Design review of a minibinder against a dioxygenase alpha subunit domain protein

The starting design was a 94-residue minibinder that lay against its target with its first two helices and the loop between them. The target was an aromatic-ring-hydroxylating dioxygenase alpha subunit C-terminal domain-containing protein from Rhodobacterales. All structures and binding effects were computed, not measured.

Target sequence: MLVNSDALFPYPIEPGTRIVPEVTMRFPYRWWLNSELRLTADPEVRAAAFDLICISQDEDPPGTLPTNEEMLARMSGFTLDEWLRLMRRDPSPLHGWELANCGARGIRHYHPVCLRIAQEALSGDATP

Starting design: SEEEEDQELQLEAILYQLHKKVASGKYSIKFAKKIGRALLRAAPIPPEKKAEIEAKLEAAKNDEELEQVLAEIIREAGITEEDYEEYRERKRRQ

Modelled complex:
């Protein structure tokens, strides 16, 4: 049992929560334009990272990604070998992603910005 | 609980895989450190030893140094290849 005062971040969106299909993402473009990732990453890494931000909003819970690399490669449209070559780069496609305890969904990657986007979508702030 | 046991095995597997990827030069050092930091915080290691390992983790500058720190975390946490194989088998059944 891995329990201590510094245990993983408890993800605040419950498993099974879904963003309704009619809602579009409120993307924080100023954050993106000024981010280390956008400013310094290789273009292929930057493209993959942006796709993963979008992909995460359809995940369960929204704002998360799996830890399995074969799944990550498939989700992002790469072979595993291609994905691993991107992961060697700095920044990598998972720059800014962390680990969270997602309850029944297990341990997943989360990104603070993707979490904020998902929370805004779930709060009803987003309108068609 | 069963959920907590699954999460513990998953975290051990994540650490084991992270070590393998770093050892083979397959990961960004910055990303590997971020994940390693979270795993160290969750590991069943005495606080005094965690502080020592954390300092080494932050100081690591290359794949070789980082690999050694991750191996130390694995060793101090008591994680074995058998633990990883158990996780893989559980996921095959699901």
């Amino acid at each position: 049992m891995l329990v201590n005062s510094d245990a993983l971040f408890p993800y605040p969106i419950e498993p099974g929560t879904r963003i309704v299909p009619e809602v579009t993402m409120r993307f924080p473009y100023r954050w993106w334009l000024n981010s280390e990732l956008r400013l310094t990453a290789d273009p292929e890494v930057r493209a993959a990272a942006f796709d993963l931000i979008c992909i995460s909003q359809d995940e369960d819970p929204p704002g998360t990604l799996p830890t399995n690399e074969e799944m990550l490669a498939r989700m992002s449209g790469f072979t595993l070998d291609e994905w691993l070559r991107l992961m060697r780069r700095d920044p990598s496609p998972l720059h800014g992603w962390e680990l969270a305890n997602c309850g029944a969904r297990g341990i997943r990657h989360y990104h603070p910005v993707c979490l904020r986007i998902a929370q805004e979508a779930l709060s009803g702030d987003a309108t068609p | 609980s069963e959920e907590e046991e699954d999460q513990e095995l998953q975290l051990e597997a994540i650490l084991y895989q992270l070590h393998k990827k770093v050892a083979s030069g397959k990961y960004s050092i910055k990303f590997a450190k971020k994940i390693g930091r979270a795993l160290l915080r969750a590991a069943p290691i005495p606080p005094e030893k965690k502080a020592e390992i954390e300092a080494k983790l932050e100081a690591a500058k290359n794949d070789e140094e980082l690999e050694q720190v991750l191996a130390e975390i694995i060793r101090e946490a008591g994680i074995t290849e058998e633990d990883y194989e158990e996780y893989r088998e559980r996921k095959r059944r699901q």

On the binder's first helix, Q7 and Q10 hydrogen-bonded to target N101 and T67 respectively, while L11 and I14 rested against target I107. In the binder's loop, Y27 reached target E69 and S28 paired backbones with target M87. On the second helix, F31 sat among target M87, L94 and H109, and binder I35 and L39 covered target L99. Each variant was made by mutating the running best, initially this design.

The first variant was E8V+Y27P. E8 had rested on target M1 and L2, while Y27 had hydrogen-bonded to target E69 and lain against M87. This binder was predicted to bind far more loosely. It could not be placed reliably, so no contacts explained the loss, though proline removes the tyrosine's ring and hydroxyl and may have distorted the loop.

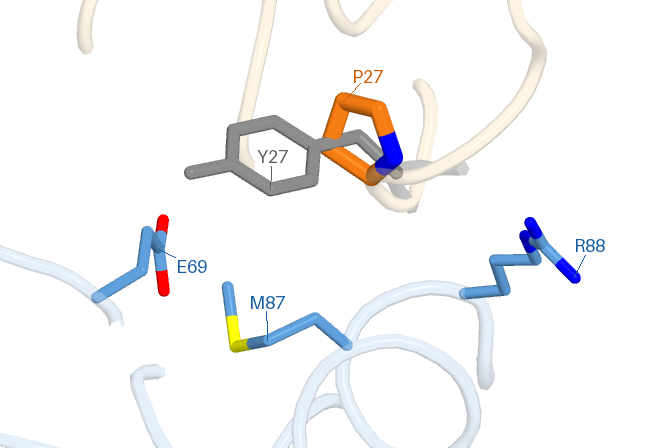
Y27P beside target E69, M87 and R88, with the old side chain gray, the new one orange and target residues blue. These views use one predicted model apiece and draw its polar contacts as dashes; the text follows the consensus of the predictions, so the two can differ.

Y27F+A42V changed the same tyrosine and an alanine that grazed target L2, V3 and N4. When these were applied, predicted binding weakened sharply, and no dependable bound structure emerged. Losing the hydroxyl that bonded to target E69 could have been responsible, as could crowding by the branched valine.

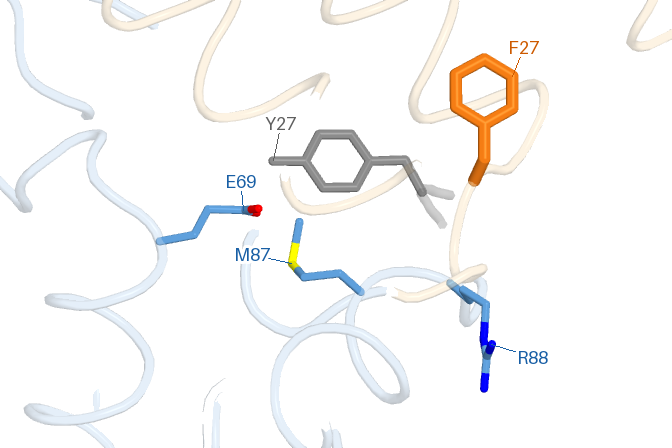
Y27F, laid onto the earlier design's pose, with target E69, M87 and R88.

A43L enlarged a loop residue that only brushed target L2. With it in place, the modelled binder appeared to roughly match the running best. The leucine found no lasting contact, which suggested that extra bulk there had little to engage, and it was not kept.

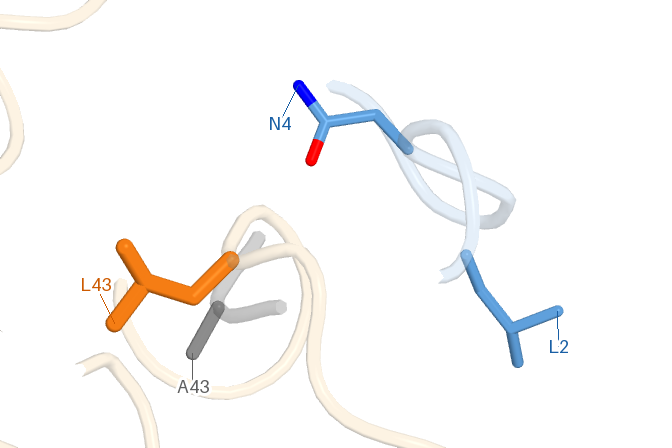
A43L near target L2 and N4.

K30Y+A42F replaced a second-helix lysine, salt-bridged to target E36 and D90, and the alanine beside the target's N-terminal residues. Owing to the pair, the predicted complex weakened greatly. Its arrangement was too uncertain to yield contacts. Phenylalanine may have been too large for position 42, but its effect could not be separated from the tyrosine's.

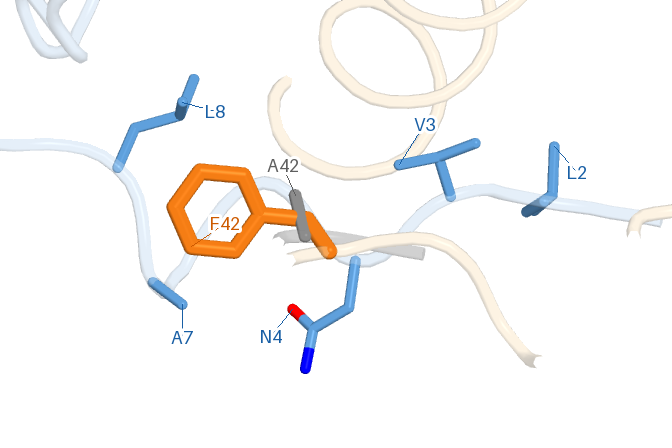
A42F among target L2, V3, N4, A7 and L8.

G25S altered a loop glycine in marginal contact with target R88. Its computed effect on binding, judged against the running best, was about neutral. Serine made the same faint contact, probably too peripheral to matter, and the starting design stood.

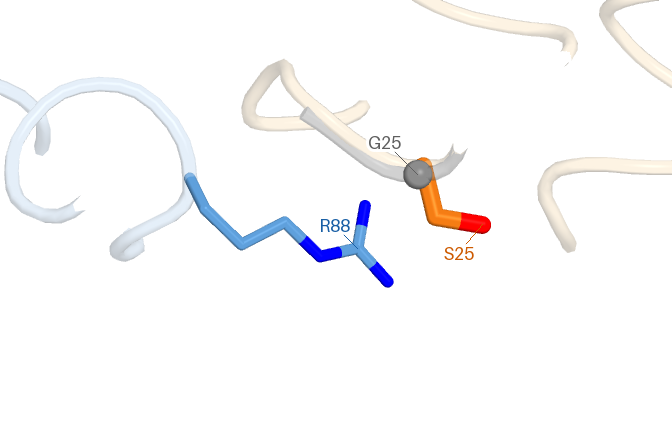
G25S beside target R88.

F31Y added a hydroxyl to the ring seated among target M87, L94 and H109. This binder was predicted to bind more tightly and became the running best. Tyrosine preserved the packing and hydrogen-bonded to target H109, which likely suited a hydrophobic pocket with a polar histidine at its edge. Elsewhere, binder Q7 and L11 gained contacts with target S5, and target D90 traded its salt bridge with binder K30 for a hydrogen bond with binder S28.

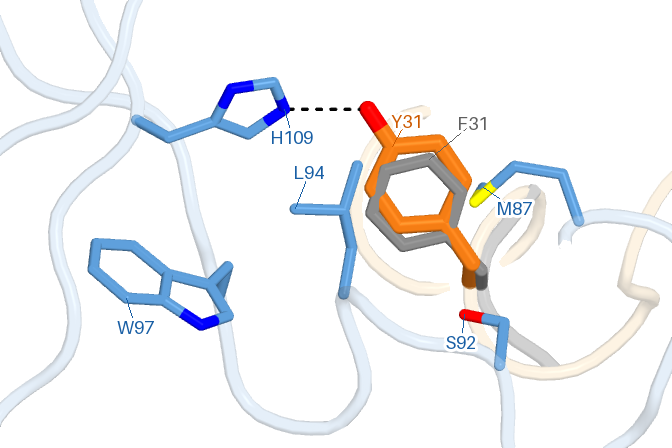
F31Y with target M87, S92, L94, W97 and H109.

Y27D+K34N replaced the loop tyrosine on target E69 and M87 and a second-helix lysine lying against target E98. When both were applied, the modelled hold on the target weakened. D27 only skimmed target M87 and R88, and binder N34 scarcely reached target G96 and W97. Both side chains seemed too short for the old contacts, and aspartate is a poor partner for a glutamate.

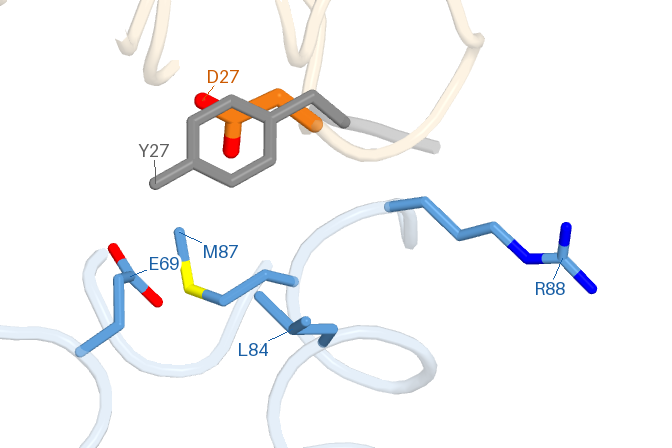
Y27D with target E69, L84, M87 and R88.

I29K changed the start of the second helix, where the backbone hydrogen-bonded to target D90. With lysine in place, the binder was predicted to be about level with the running best, which stayed. The bond survived, presumably because it needed no particular side chain, and binder K26 settled against target R88.

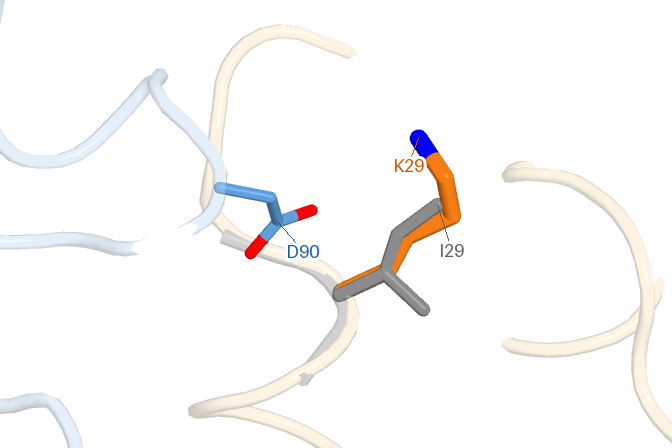
I29K beside target D90.

E4K+K30L reversed a first-helix charge that sat near the similarly negative target D6, and replaced the lysine that bridged to target E36 and touched D90. Owing to these mutations, the predicted complex strengthened, and both were carried forward. K4 formed a salt bridge with target D6 and a hydrogen bond with N4, while binder L30 kept the backbone bond and packing with target D90. Turning repulsion into attraction was a plausible cause, although neither mutation was tested alone and other first-helix contacts shifted.

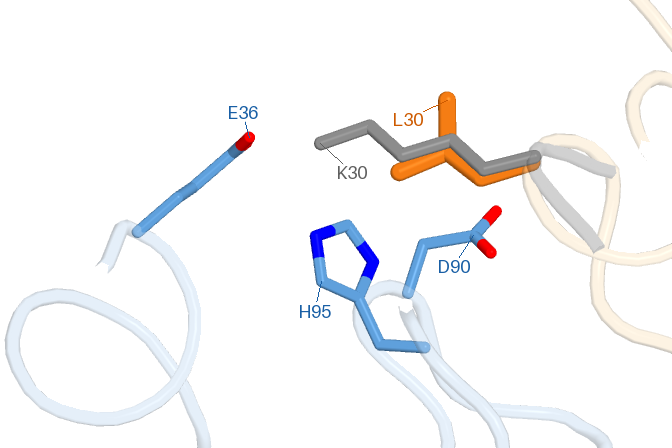
K30L with target E36, D90 and H95.

K26R+L39K changed a loop lysine lying against the likewise positive target R88 and a leucine by then only lightly touching target L99. The predicted effect was a large reduction in binding. No trustworthy placement remained to show why. Arginine retained the like charge, and lysine may have put a charge where the second helix needed a hydrophobic residue.

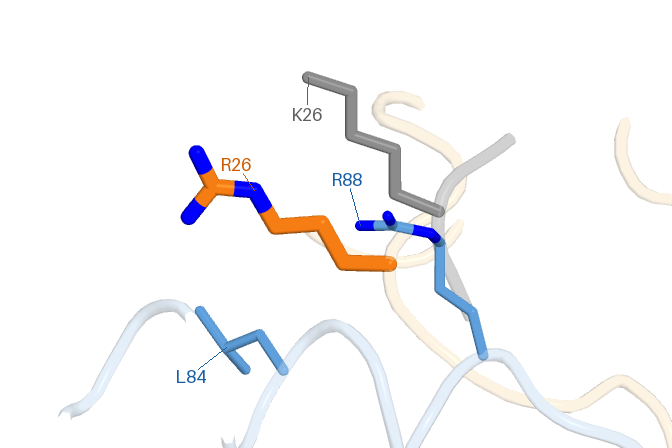
K26R near target L84 and R88.

I35L+R41P altered two second-helix residues, the isoleucine resting on target E98 and L99 and the arginine grazing target A7. This binder was expected to bind more loosely. L35 kept target L99 but lost E98, and binder P41 stayed marginal to target A7. Proline may have strained the helix, or leucine may have fitted less closely.

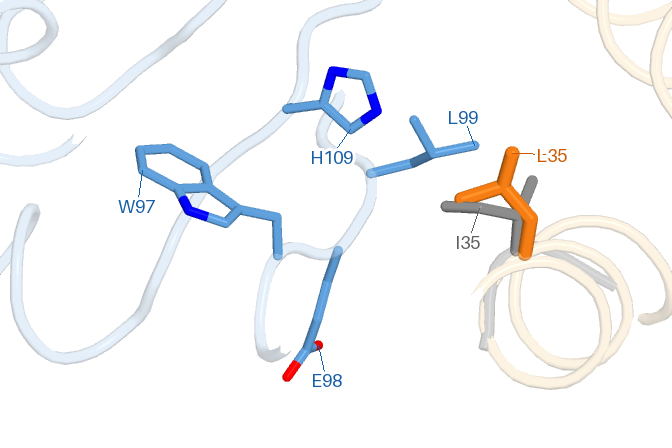
I35L with target W97, E98, L99 and H109.

A38S+A42F replaced one alanine that sat on target L99 and another whose backbone now paired with that of target N4. When they were applied, computed binding weakened. S38 made only glancing contacts, and F42 reached target A7 but lost the backbone bond. Binder K4 also lost its bond to target N4. The ring probably displaced that stretch of the target, and polar serine may have been a poorer neighbour for leucine.

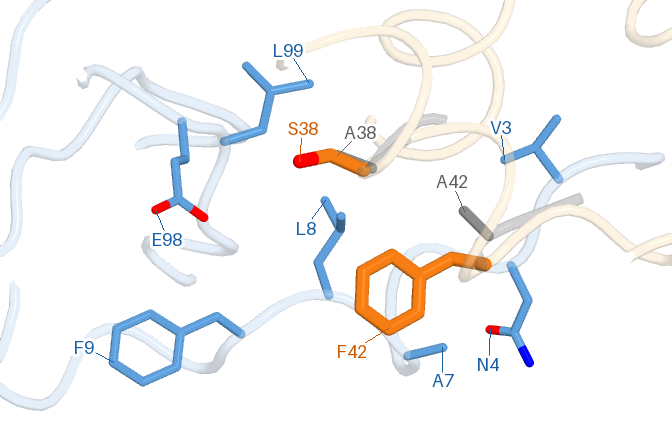
A42F and A38S with target V3, N4, A7, L8, E98 and L99.

Q10F+S28N changed two hydrogen-bonding residues. Q10 had bonded to target T67 and the I107 backbone, and binder S28 to target D90 and the M87 backbone. With both in place, the binder was predicted to fall far short of the running best, and its position on the target was unresolved. Phenylalanine cannot make glutamine's side-chain bonds and asparagine may have fitted the loop badly, but neither explanation could be checked.

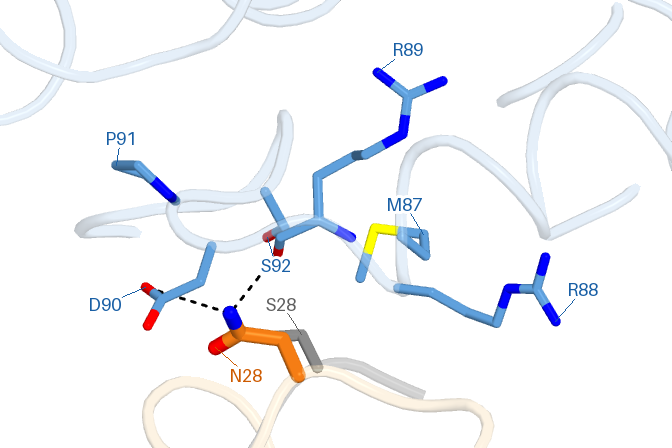
S28N with target M87, R88, R89, D90 and S92.

I14R+K34R replaced the first-helix isoleucine on target T67 and the lysine on target E98. Owing to the two arginines, the modelled complex weakened greatly. R34 gained a salt bridge with target E98 and contact with G96, while binder R14 hardly touched target T67 and H109. Losing compact hydrophobic packing at position 14 may have cost more than an added salt bridge could repay.

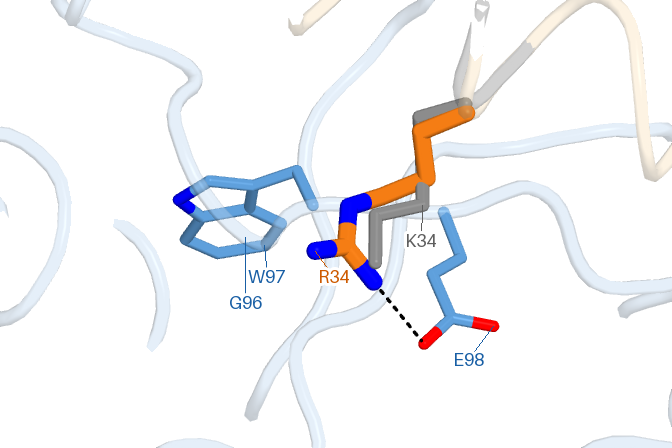
K34R with target G96, W97 and E98.

Q10E+Y31R put charges in place of the glutamine bonded to target T67 and I107 and the tyrosine held by target M87, L94 and H109. The computed effect, against the running best, was a steep reduction in binding. E10 lost the bond to target T67. Binder R31 kept the tyrosine's partners and added bonds to the backbone of target L94 and W97. Charged groups are costly to pull out of water, and the new bonds probably did not compensate.

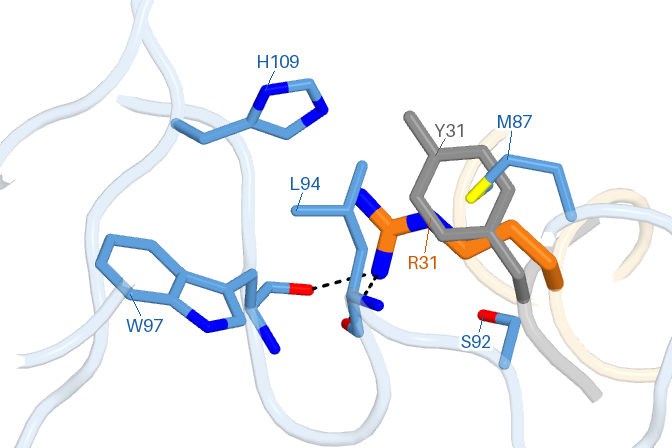
Y31R with target M87, S92, L94, W97 and H109.

K21F replaced a first-helix lysine that by then formed a salt bridge with target E69. This binder was predicted to bind far more loosely. The ring lay against target E69 but could not pair with its charge. As the only mutation, it pointed to a need for a positive side chain there.

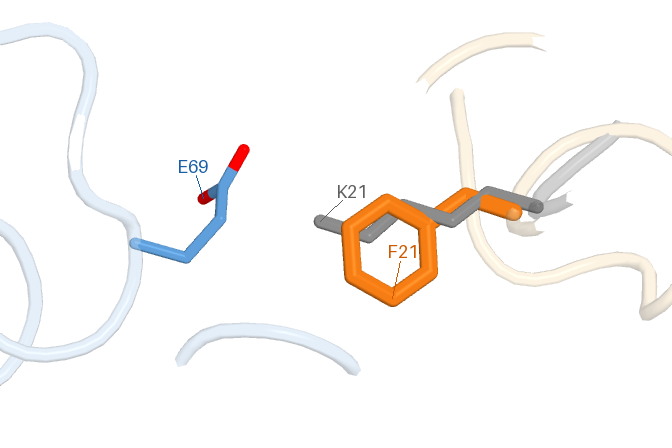
K21F beside target E69.

E12I+P44V changed two residues facing the target's N-terminus. E12 had touched target L2 and V3 and bonded to the V3 backbone, while binder P44, in the loop after the second helix, had covered target M1, L2 and V3. When the pair was applied, predicted binding strengthened, giving a new running best. Both kept their packing partners, V44 paired backbones with target L2, and binder I14 regained target I107. Valine supplies the backbone NH that proline lacks, and isoleucine suits hydrophobic neighbours, so either or both may have helped.

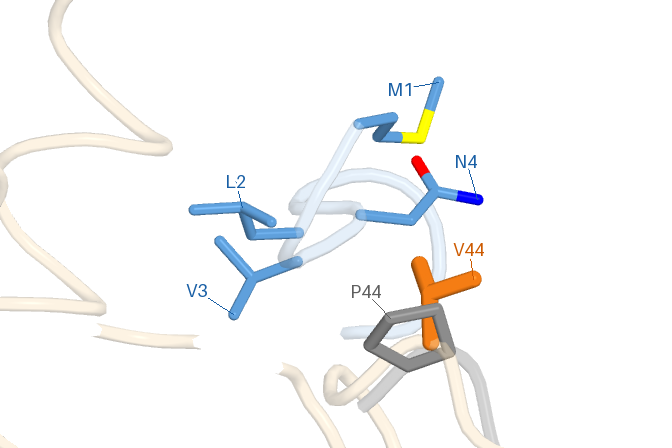
P44V with target M1, L2, V3 and N4.

E8D+K21R preserved the charges of a glutamate resting on target V3 and the lysine paired with target E69. With these in place, the modelled binder appeared about equal to the running best, and neither was kept. D8 added hydrogen bonds to target S5, and binder R21 held the salt bridge while reaching target L84. These gains may have been offset by the loss of the bridge between binder K4 and target D6.

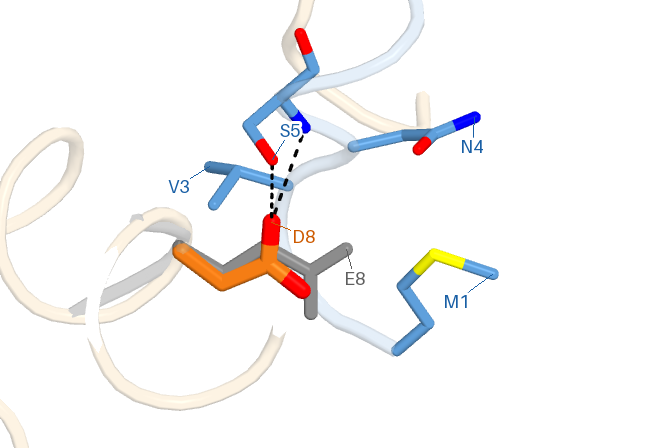
E8D with target M1, V3, N4 and S5.

Q7N shortened a glutamine that bonded to target S5, N101 and the G103 backbone and leaned on I107. The predicted complex stayed about as strong as before, and the mutation was not adopted. N7 lost the bonds to target S5 and N101, kept G103 and I107, and added G106. New bonds from binder E3 and E8 to the target's backbone may have made up the difference.

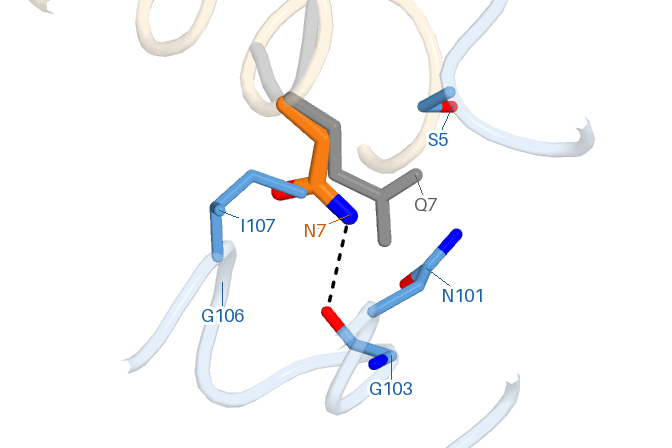
Q7N with target S5, N101, G103, G106 and I107.

The best design overall carried E4K+E12I+K30L+F31Y+P44V. It was predicted to bind far better than the starting design, and its interface was modelled with confidence.

Final design: SEEKEDQELQLIAILYQLHKKVASGKYSILYAKKIGRALLRAAVIPPEKKAEIEAKLEAAKNDEELEQVLAEIIREAGITEEDYEEYRERKRRQ

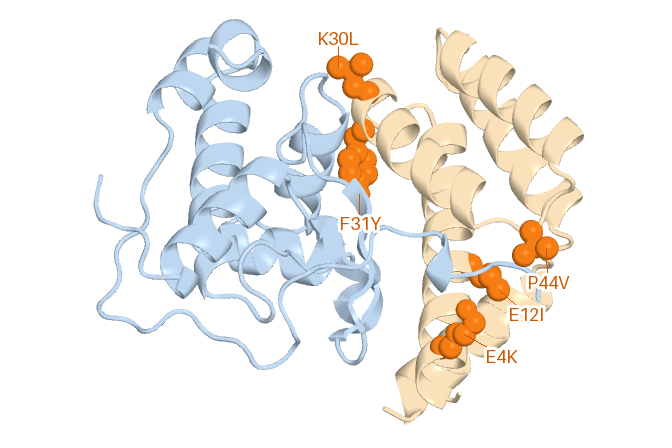
The whole final complex, with the target pale blue, the binder pale orange and side chains that differ from the start as orange spheres.

The predictions favored a binder with an uncharged centre to its interface. Tyrosine at position 31, packed against target M87 and L94 and bonded to H109, was the one gain traced to a single mutation. Binder L11 and I14 supplied hydrophobic cover for target I107, and binder I35, A38 and L39 did so for target L99. Glutamine at 10 and tyrosine at 27 provided hydrogen bonds to target T67 and E69 respectively, and every variant that replaced either fared worse, though always alongside a second mutation.

Around that centre, the predictions favored lysine or arginine at 21 opposite target E69. On the evidence of paired mutations, they also favored lysine at 4 opposite target D6, and hydrophobic residues at 12 and 44 along the target's N-terminus, with a free backbone NH at 44. Positions 7, 25, 29 and 43 tolerated the substitutions tried, and 30 accepted leucine. The clearest thing to avoid was an aromatic ring in place of the charge at 21. Less certainly, the predictions argued against bulk at 42, proline at 27 or 41, and new charges at 10, 14, 31 or 39, even in variants that gained polar contacts.